Researcher: The surface this nanobody covers is a helical stretch and a neighbouring loop of an HTH lysR-type domain-containing protein from unclassified Candidatus Bathyarchaeota.

The target sequence is: MAGLRAKFKLWLELDDQPLLGEGGYALLRAIDEVGSIMAACRRLELSYRKAMYYLRKLEKRLGRKVVEAHRGGRGGGEARLTADGRALVEAYRAIREALEAALADVAPRVLSGLELQAQAP

The starting nanobody is: QVQLVESGGGLVQPGGSLRLSCAASGIASRTIAMGWYRQAPGKQRELVARSYGTLLTEYADSVKGRFTISRDNDKSTVYLQMNSLKPEDTAVYYCNIIAYDREQKQPYHSWGQGTQVTVSS

In silico complex, binder last:
């Protein structure tokens, strides 16, 4: 079936509640890459206030710091992931990559073999 | 357009070793995984080994402990070290990349032309 595609969403849960999804992953990755929460928010077009609320909630639920931040000037200071934060990001990435590979392996074969019946006369 | 060039195949006696190489060029999108598949006469193509963008690797059960996948990140080259080769390893070996197509928002395979490995009994 031309044009038919399969997609998925991935999120991690803790105690049956969402913990880290695509948005949180992107935020943590951006912080690690640019070294600043404010700059990461600008890159992602994300409210700094909402990002900080998310990070505080994430850390409270984990009982662990995920981001280390230092106060700075107008650029929002310096930030980096903690060891726990980096481990969380890498776990999400590893699972996502495995799912992406499975999708590439399976979906074209299954969907290309799909025969939908023509509308009855 | 992705191009994959394999080398290192050939004829070897049982118990021998070979090292396959694959150079990738023209990758414009995110690389999810690089690896090797094989296809013996009369059989379906099967995964041999895969290296994800993380440090995770995946091996077919039949090659665990005998084959080792590795990558040269700077040159987009993937290697397969094949030790303790058996007649059952005789196949065409295909280099493979799984990449992410940003326009179709889908992972996809790209394939090399294959290199013959023959293990004579």

How do they meet?

Modeller: Structures and binding outcomes here are all predictions, not measurements. Numbering runs sequentially along each chain. The target's helix presents acidic E97, E100 and D105, basic R93 and R96, and several alanines. The binder's three CDR loops lie against it, and CDR3 also reaches the target's R5 and A6. This design is our first reference.

Researcher: Is binding gained or reduced with T54G/K105G/P107A?

Modeller: Reduced, the prediction says. In the binder, position 54 stops packing on target R93 and A94, and alanine at 107 only grazes the patch of target E100, L103 and A104 that proline covered. Position 105 hardly touches the target either way. Hydrogen bonds to target R5, A6 and D105 also go. Smaller side chains probably leave the interface underfilled.

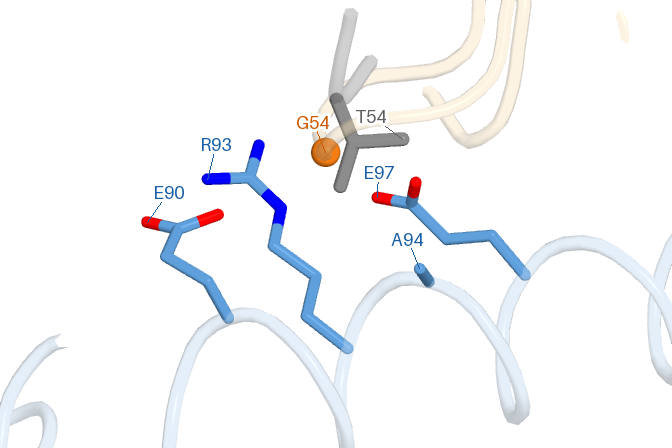
T54G near target R93, A94 and E97, with the old side chain gray, the new one orange and target residues blue. The close-ups each come from a single predicted structure, whose polar contacts are dashed; a bond that most other predictions lack is treated as absent in the text.

Researcher: Does T31V/I32T/T54S/Q104E bind more tightly than the reference?

Modeller: Yes, it is predicted to, and it becomes the reference. The binder's T32 keeps isoleucine's packing and adds a hydrogen bond to target E100. Its S54 leaves target R93 but adds a hydrogen bond to E97, while its E104 turns a hydrogen bond with target R5 into a salt bridge. Binder Y100 now packs on target E100; V31 makes no steady contact. Better polar pairing plausibly explains the gain, though the credit is shared.

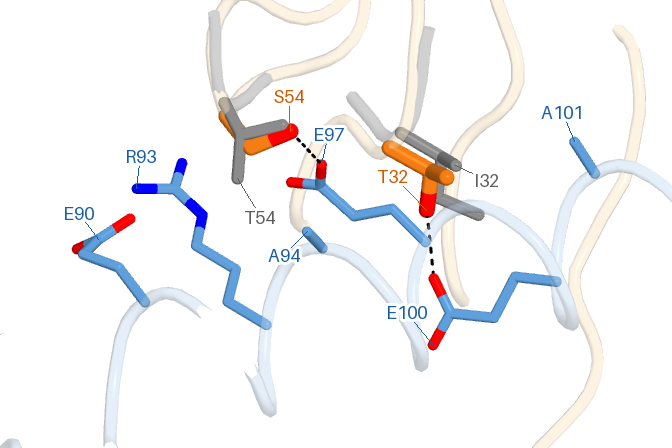
T54S and I32T beside target A94, E97 and E100.

Researcher: Is R50M/I98W/Y100K/K105E a better binder?

Modeller: No, a poorer one in the model, and the pose shifts. Methionine at binder position 50 loses the salt bridge to target D105. Binder W98 hydrogen-bonds to D105 and K100 pairs with target E100, but K100 also sits near positive R96, and binder E105 brushes E100. The binder's R30 switches from target E100 to E97, and T32 loses its hydrogen bond. The new contacts apparently don't repay the old.

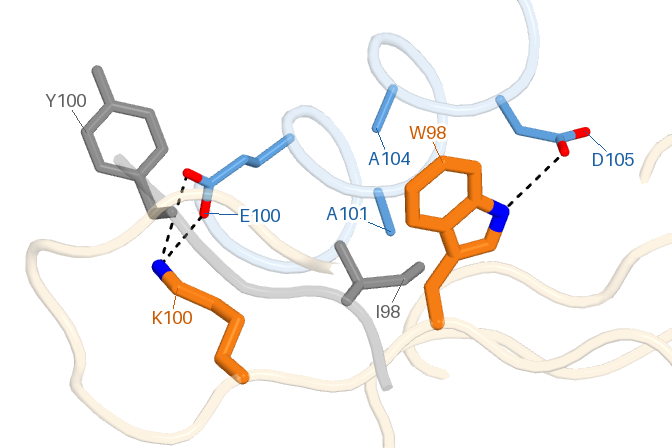
I98W and Y100K with target E100, A101, A104 and D105.

Researcher: Does R30D/G53P/E104A/P107I gain or lose binding?

Modeller: It loses heavily in the prediction, with no reliable pose to inspect. Binder R30 formed a salt bridge with target E100, which aspartate would be expected to repel. Proline could distort the CDR2 backbone that bonded to target R93 and E97. The bridge to target R5 and the proline at binder position 107 go too.

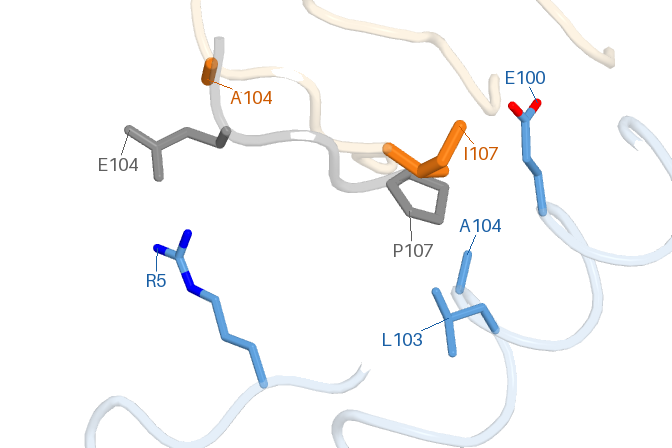
P107I and E104A laid onto the earlier pose, near target R5, E100, L103 and A104.

Researcher: Would G53V/L55G bind more tightly?

Modeller: Yes, modelled binding is tighter, so this is the new reference. Binder position 53 keeps its backbone hydrogen bond to target E97 and loses the one to R93. Position 55 has no steady contact before or after. The contacts don't explain the gain.

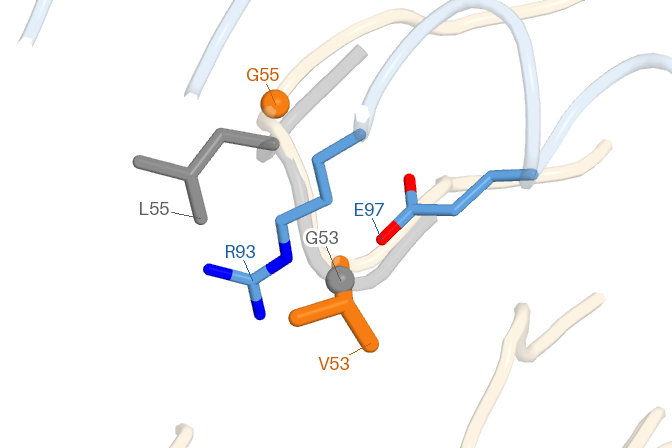
G53V and L55G near target R93 and E97.

Researcher: Is R30Y/H109Q an improvement?

Modeller: No, it is predicted to be far poorer, without a dependable pose. Tyrosine cannot replace binder R30's salt bridge to target E100. Binder H109, in CDR3, packed on target A104 and hydrogen-bonded to its backbone and to D105; glutamine may not reproduce that geometry.

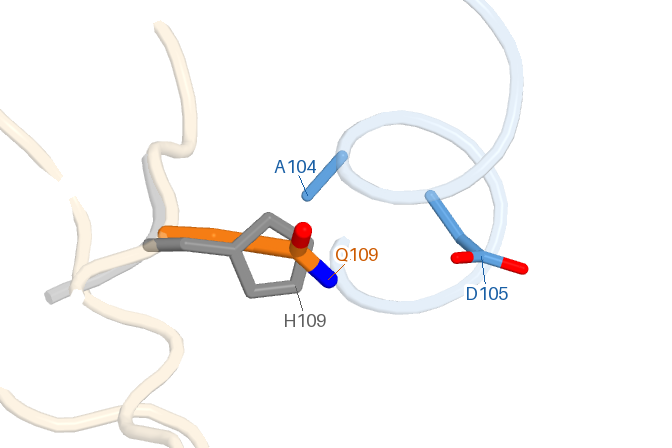
H109Q beside target A104 and D105.

Researcher: Which way does binding go with R30V/R50N/Y52F/L56Y?

Modeller: Sharply down, as computed, and the placement is uncertain. The binder gives up the arginines that paired with target E100 and D105, a likely cost on an acidic surface. Its Y52, which lay on target E97, A98 and A101, loses the hydroxyl, and position 56, barely touching target A94, grows bulkier.

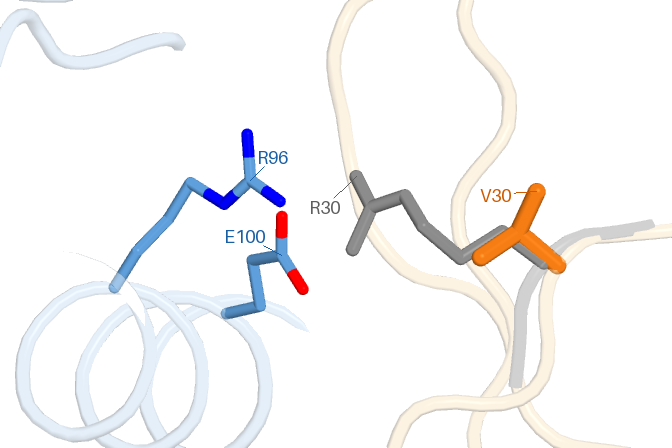
R30V laid onto the earlier pose, near target R96 and E100.

Researcher: Does T32S/Y52A/Y108H/H109Y hold the target more tightly?

Modeller: No, predicted binding is much weaker, with no trustworthy pose. Alanine removes the binder's ring over target A98 and A101, and tyrosine may be too large for H109's place by target D105. Serine keeps binder T32's hydroxyl but drops its methyl. Binder Y108 had no steady contact.

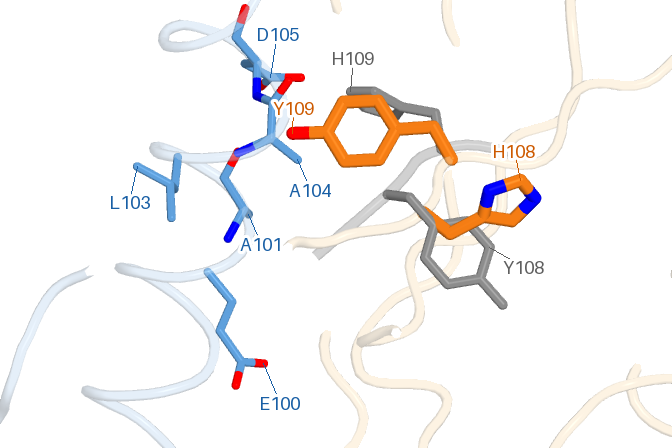
H109Y and Y108H laid onto the earlier pose, near target L103, A104 and D105.

Researcher: Is T32I/E104A better than the reference?

Modeller: No, it is predicted to be poorer. Binder I32 packs on target E97 and E100 but cannot make threonine's hydrogen bond. Binder A104 has only a backbone hydrogen bond to target R5 in place of the salt bridge. Binder L56 gains packing on target A94, while Y100 leaves E100. This supports the value of the two polar side chains, without separating them.

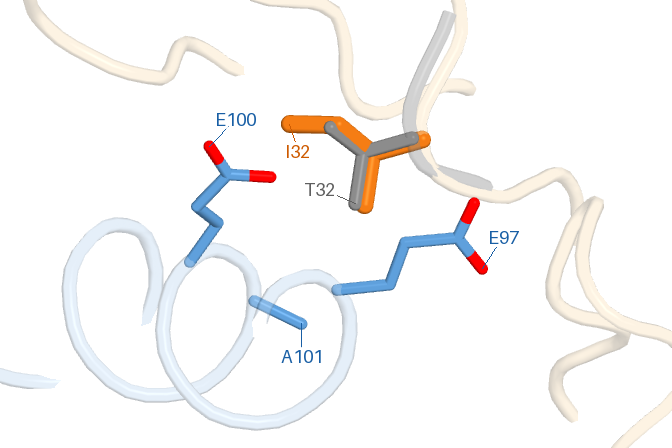
T32I beside target E97, E100 and A101.

Researcher: Is binding gained or reduced with R30E/Y52L/I98E?

Modeller: Greatly reduced in the model, which finds no convincing pose. Glutamates replace the binder's partner for target E100 and its hydrophobic contact with target A101, probably bringing repulsion from the acidic helix. Leucine also lacks binder Y52's flat packing face.

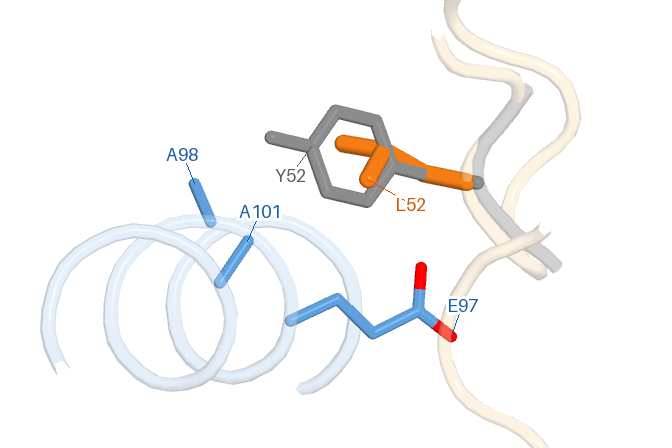
Y52L laid onto the earlier pose, against target E97, A98 and A101.

Researcher: Does T32N/H109N bind more tightly?

Modeller: No, computed binding is far weaker and the pose unresolved. The old binder residues hydrogen-bonded to target E100, A104 and D105. Asparagine can donate hydrogen bonds too, so shape and reach seem to matter beyond polarity.

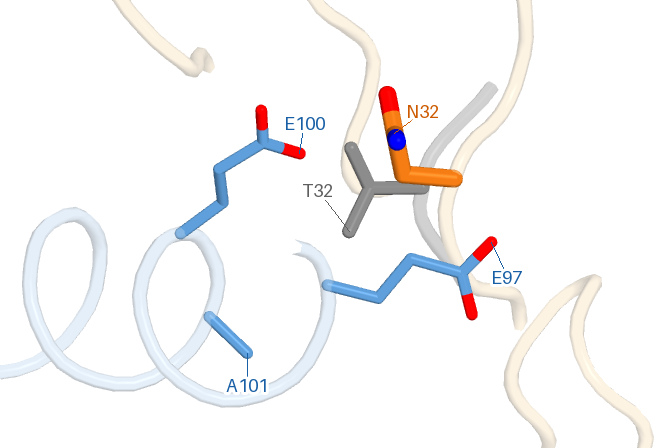
T32N laid onto the earlier pose, near target E97, E100 and A101.

Researcher: Does T32H/S54I/H109N make a better binder?

Modeller: No, a much poorer one by prediction, with no firm placement. Isoleucine lacks the hydroxyl that binder S54 offered target E97, and histidine may crowd T32's site by target E100. Binder H109's contacts are again at risk.

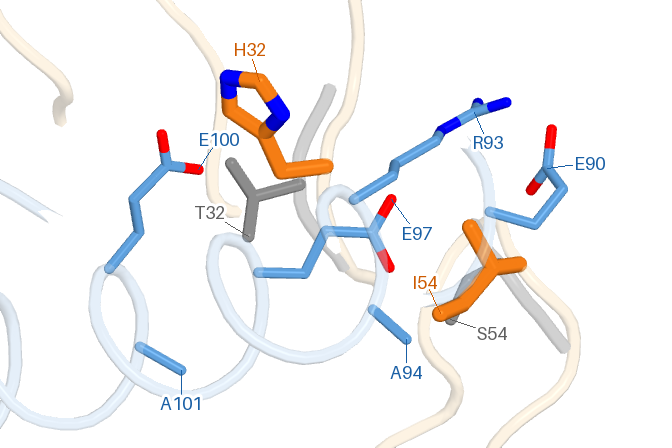
S54I and T32H laid onto the earlier pose, near target A94, E97 and E100.

Researcher: Is binding gained or lost with V53S/L56G/R102D?

Modeller: Gained, according to the model, and this candidate becomes the reference. Binder position 53 moves its backbone hydrogen bond from target E97 to R93, and S54 now packs on R93. Binder position 56 drops its faint touch on target A94, while 102 has no steady contact either way. CDR2 may sit more comfortably, but no single change can be credited.

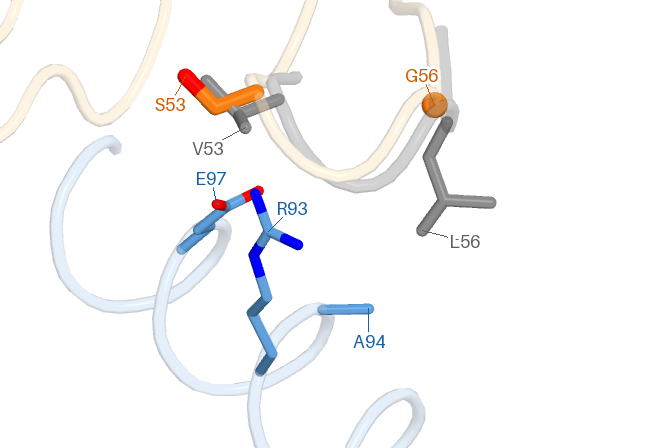
V53S and L56G near target R93, A94 and E97.

Researcher: Does S53R/P107Y bind more tightly than that?

Modeller: No, far more weakly in the prediction, with no credible pose. Binder S53 bonded to target R93, where arginine could bring bulk and like charge. Tyrosine may not fit binder P107's site on target E100, L103 and A104.

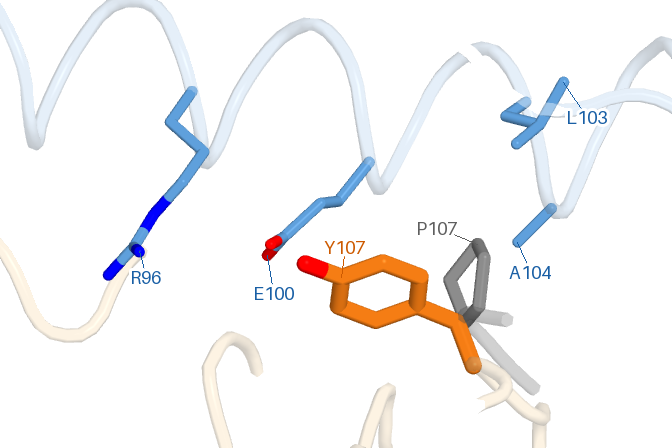
P107Y laid onto the earlier pose, near target E100, L103 and A104.

Researcher: Is R30H/S53A/E104D/P107D the better binder?

Modeller: No, it is modelled as far poorer and cannot be placed reliably. Mostly neutral histidine is a weak substitute for binder R30 against target E100. Aspartate shortens the reach from binder position 104 to target R5, and at 107 puts negative charge near target E100 and L103. Position 53 bonded through its backbone, so alanine's effect is unclear.

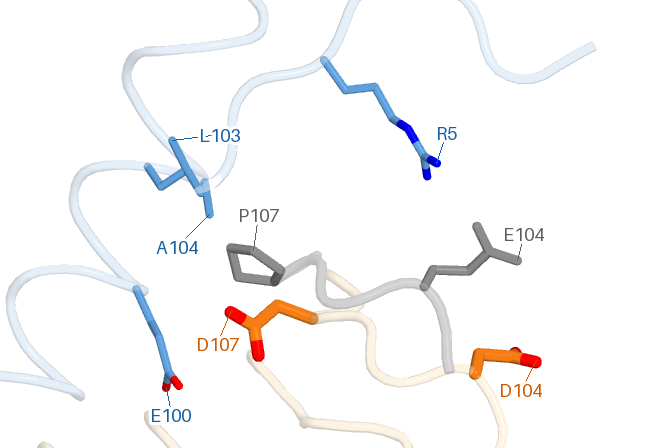
E104D and P107D laid onto the earlier pose, near target R5, E100, L103 and A104.

Researcher: Is binding gained or reduced with R30F/Y52W?

Modeller: Predicted binding falls steeply, leaving no well-defined pose. Phenylalanine removes the binder's salt bridge to target E100, and tryptophan may overfill binder Y52's site on target A98 and A101.

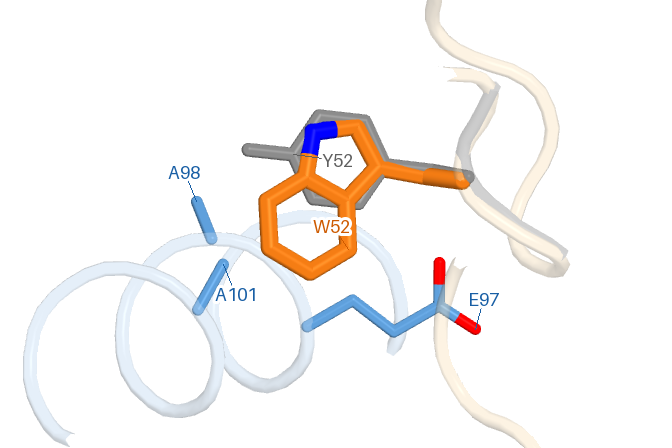
Y52W laid onto the earlier pose, against target E97, A98 and A101.

Researcher: Which design comes out best overall?

Modeller: The one carrying T31V/I32T/G53S/T54S/L55G/L56G/R102D/Q104E. It is predicted to bind far better than the start, with a confidently modelled interface.

Its sequence is: QVQLVESGGGLVQPGGSLRLSCAASGIASRVTAMGWYRQAPGKQRELVARSYSSGGTEYADSVKGRFTISRDNDKSTVYLQMNSLKPEDTAVYYCNIIAYDDEEKQPYHSWGQGTQVTVSS

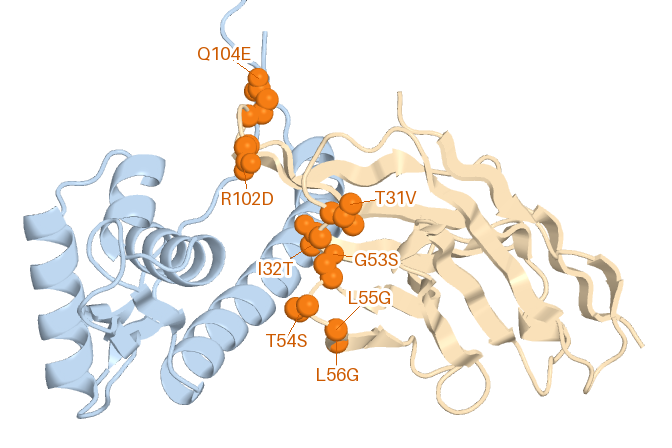
The final complex, with the target pale blue, the binder pale orange and side chains that differ from the start as orange spheres.

Researcher: What does this target want from a binder?

Modeller: The predictions favor matching its charges: binder R30 against target E100, despite nearby R96, binder R50 against target D105, and binder E104 against target R5. They favor small hydroxyl side chains at binder 32 and 54, bonding to target E100 and E97, and H109 bonding to target A104 and D105. The binder's Y52, I98 and P107 supply close packing along the alanine-rich helix.

They disfavor acidic residues facing the helix's acids, and replacing binder R30, Y52, P107 or H109. Every candidate altering one of those four fared worse, though always alongside other changes, so their individual importance remains an inference.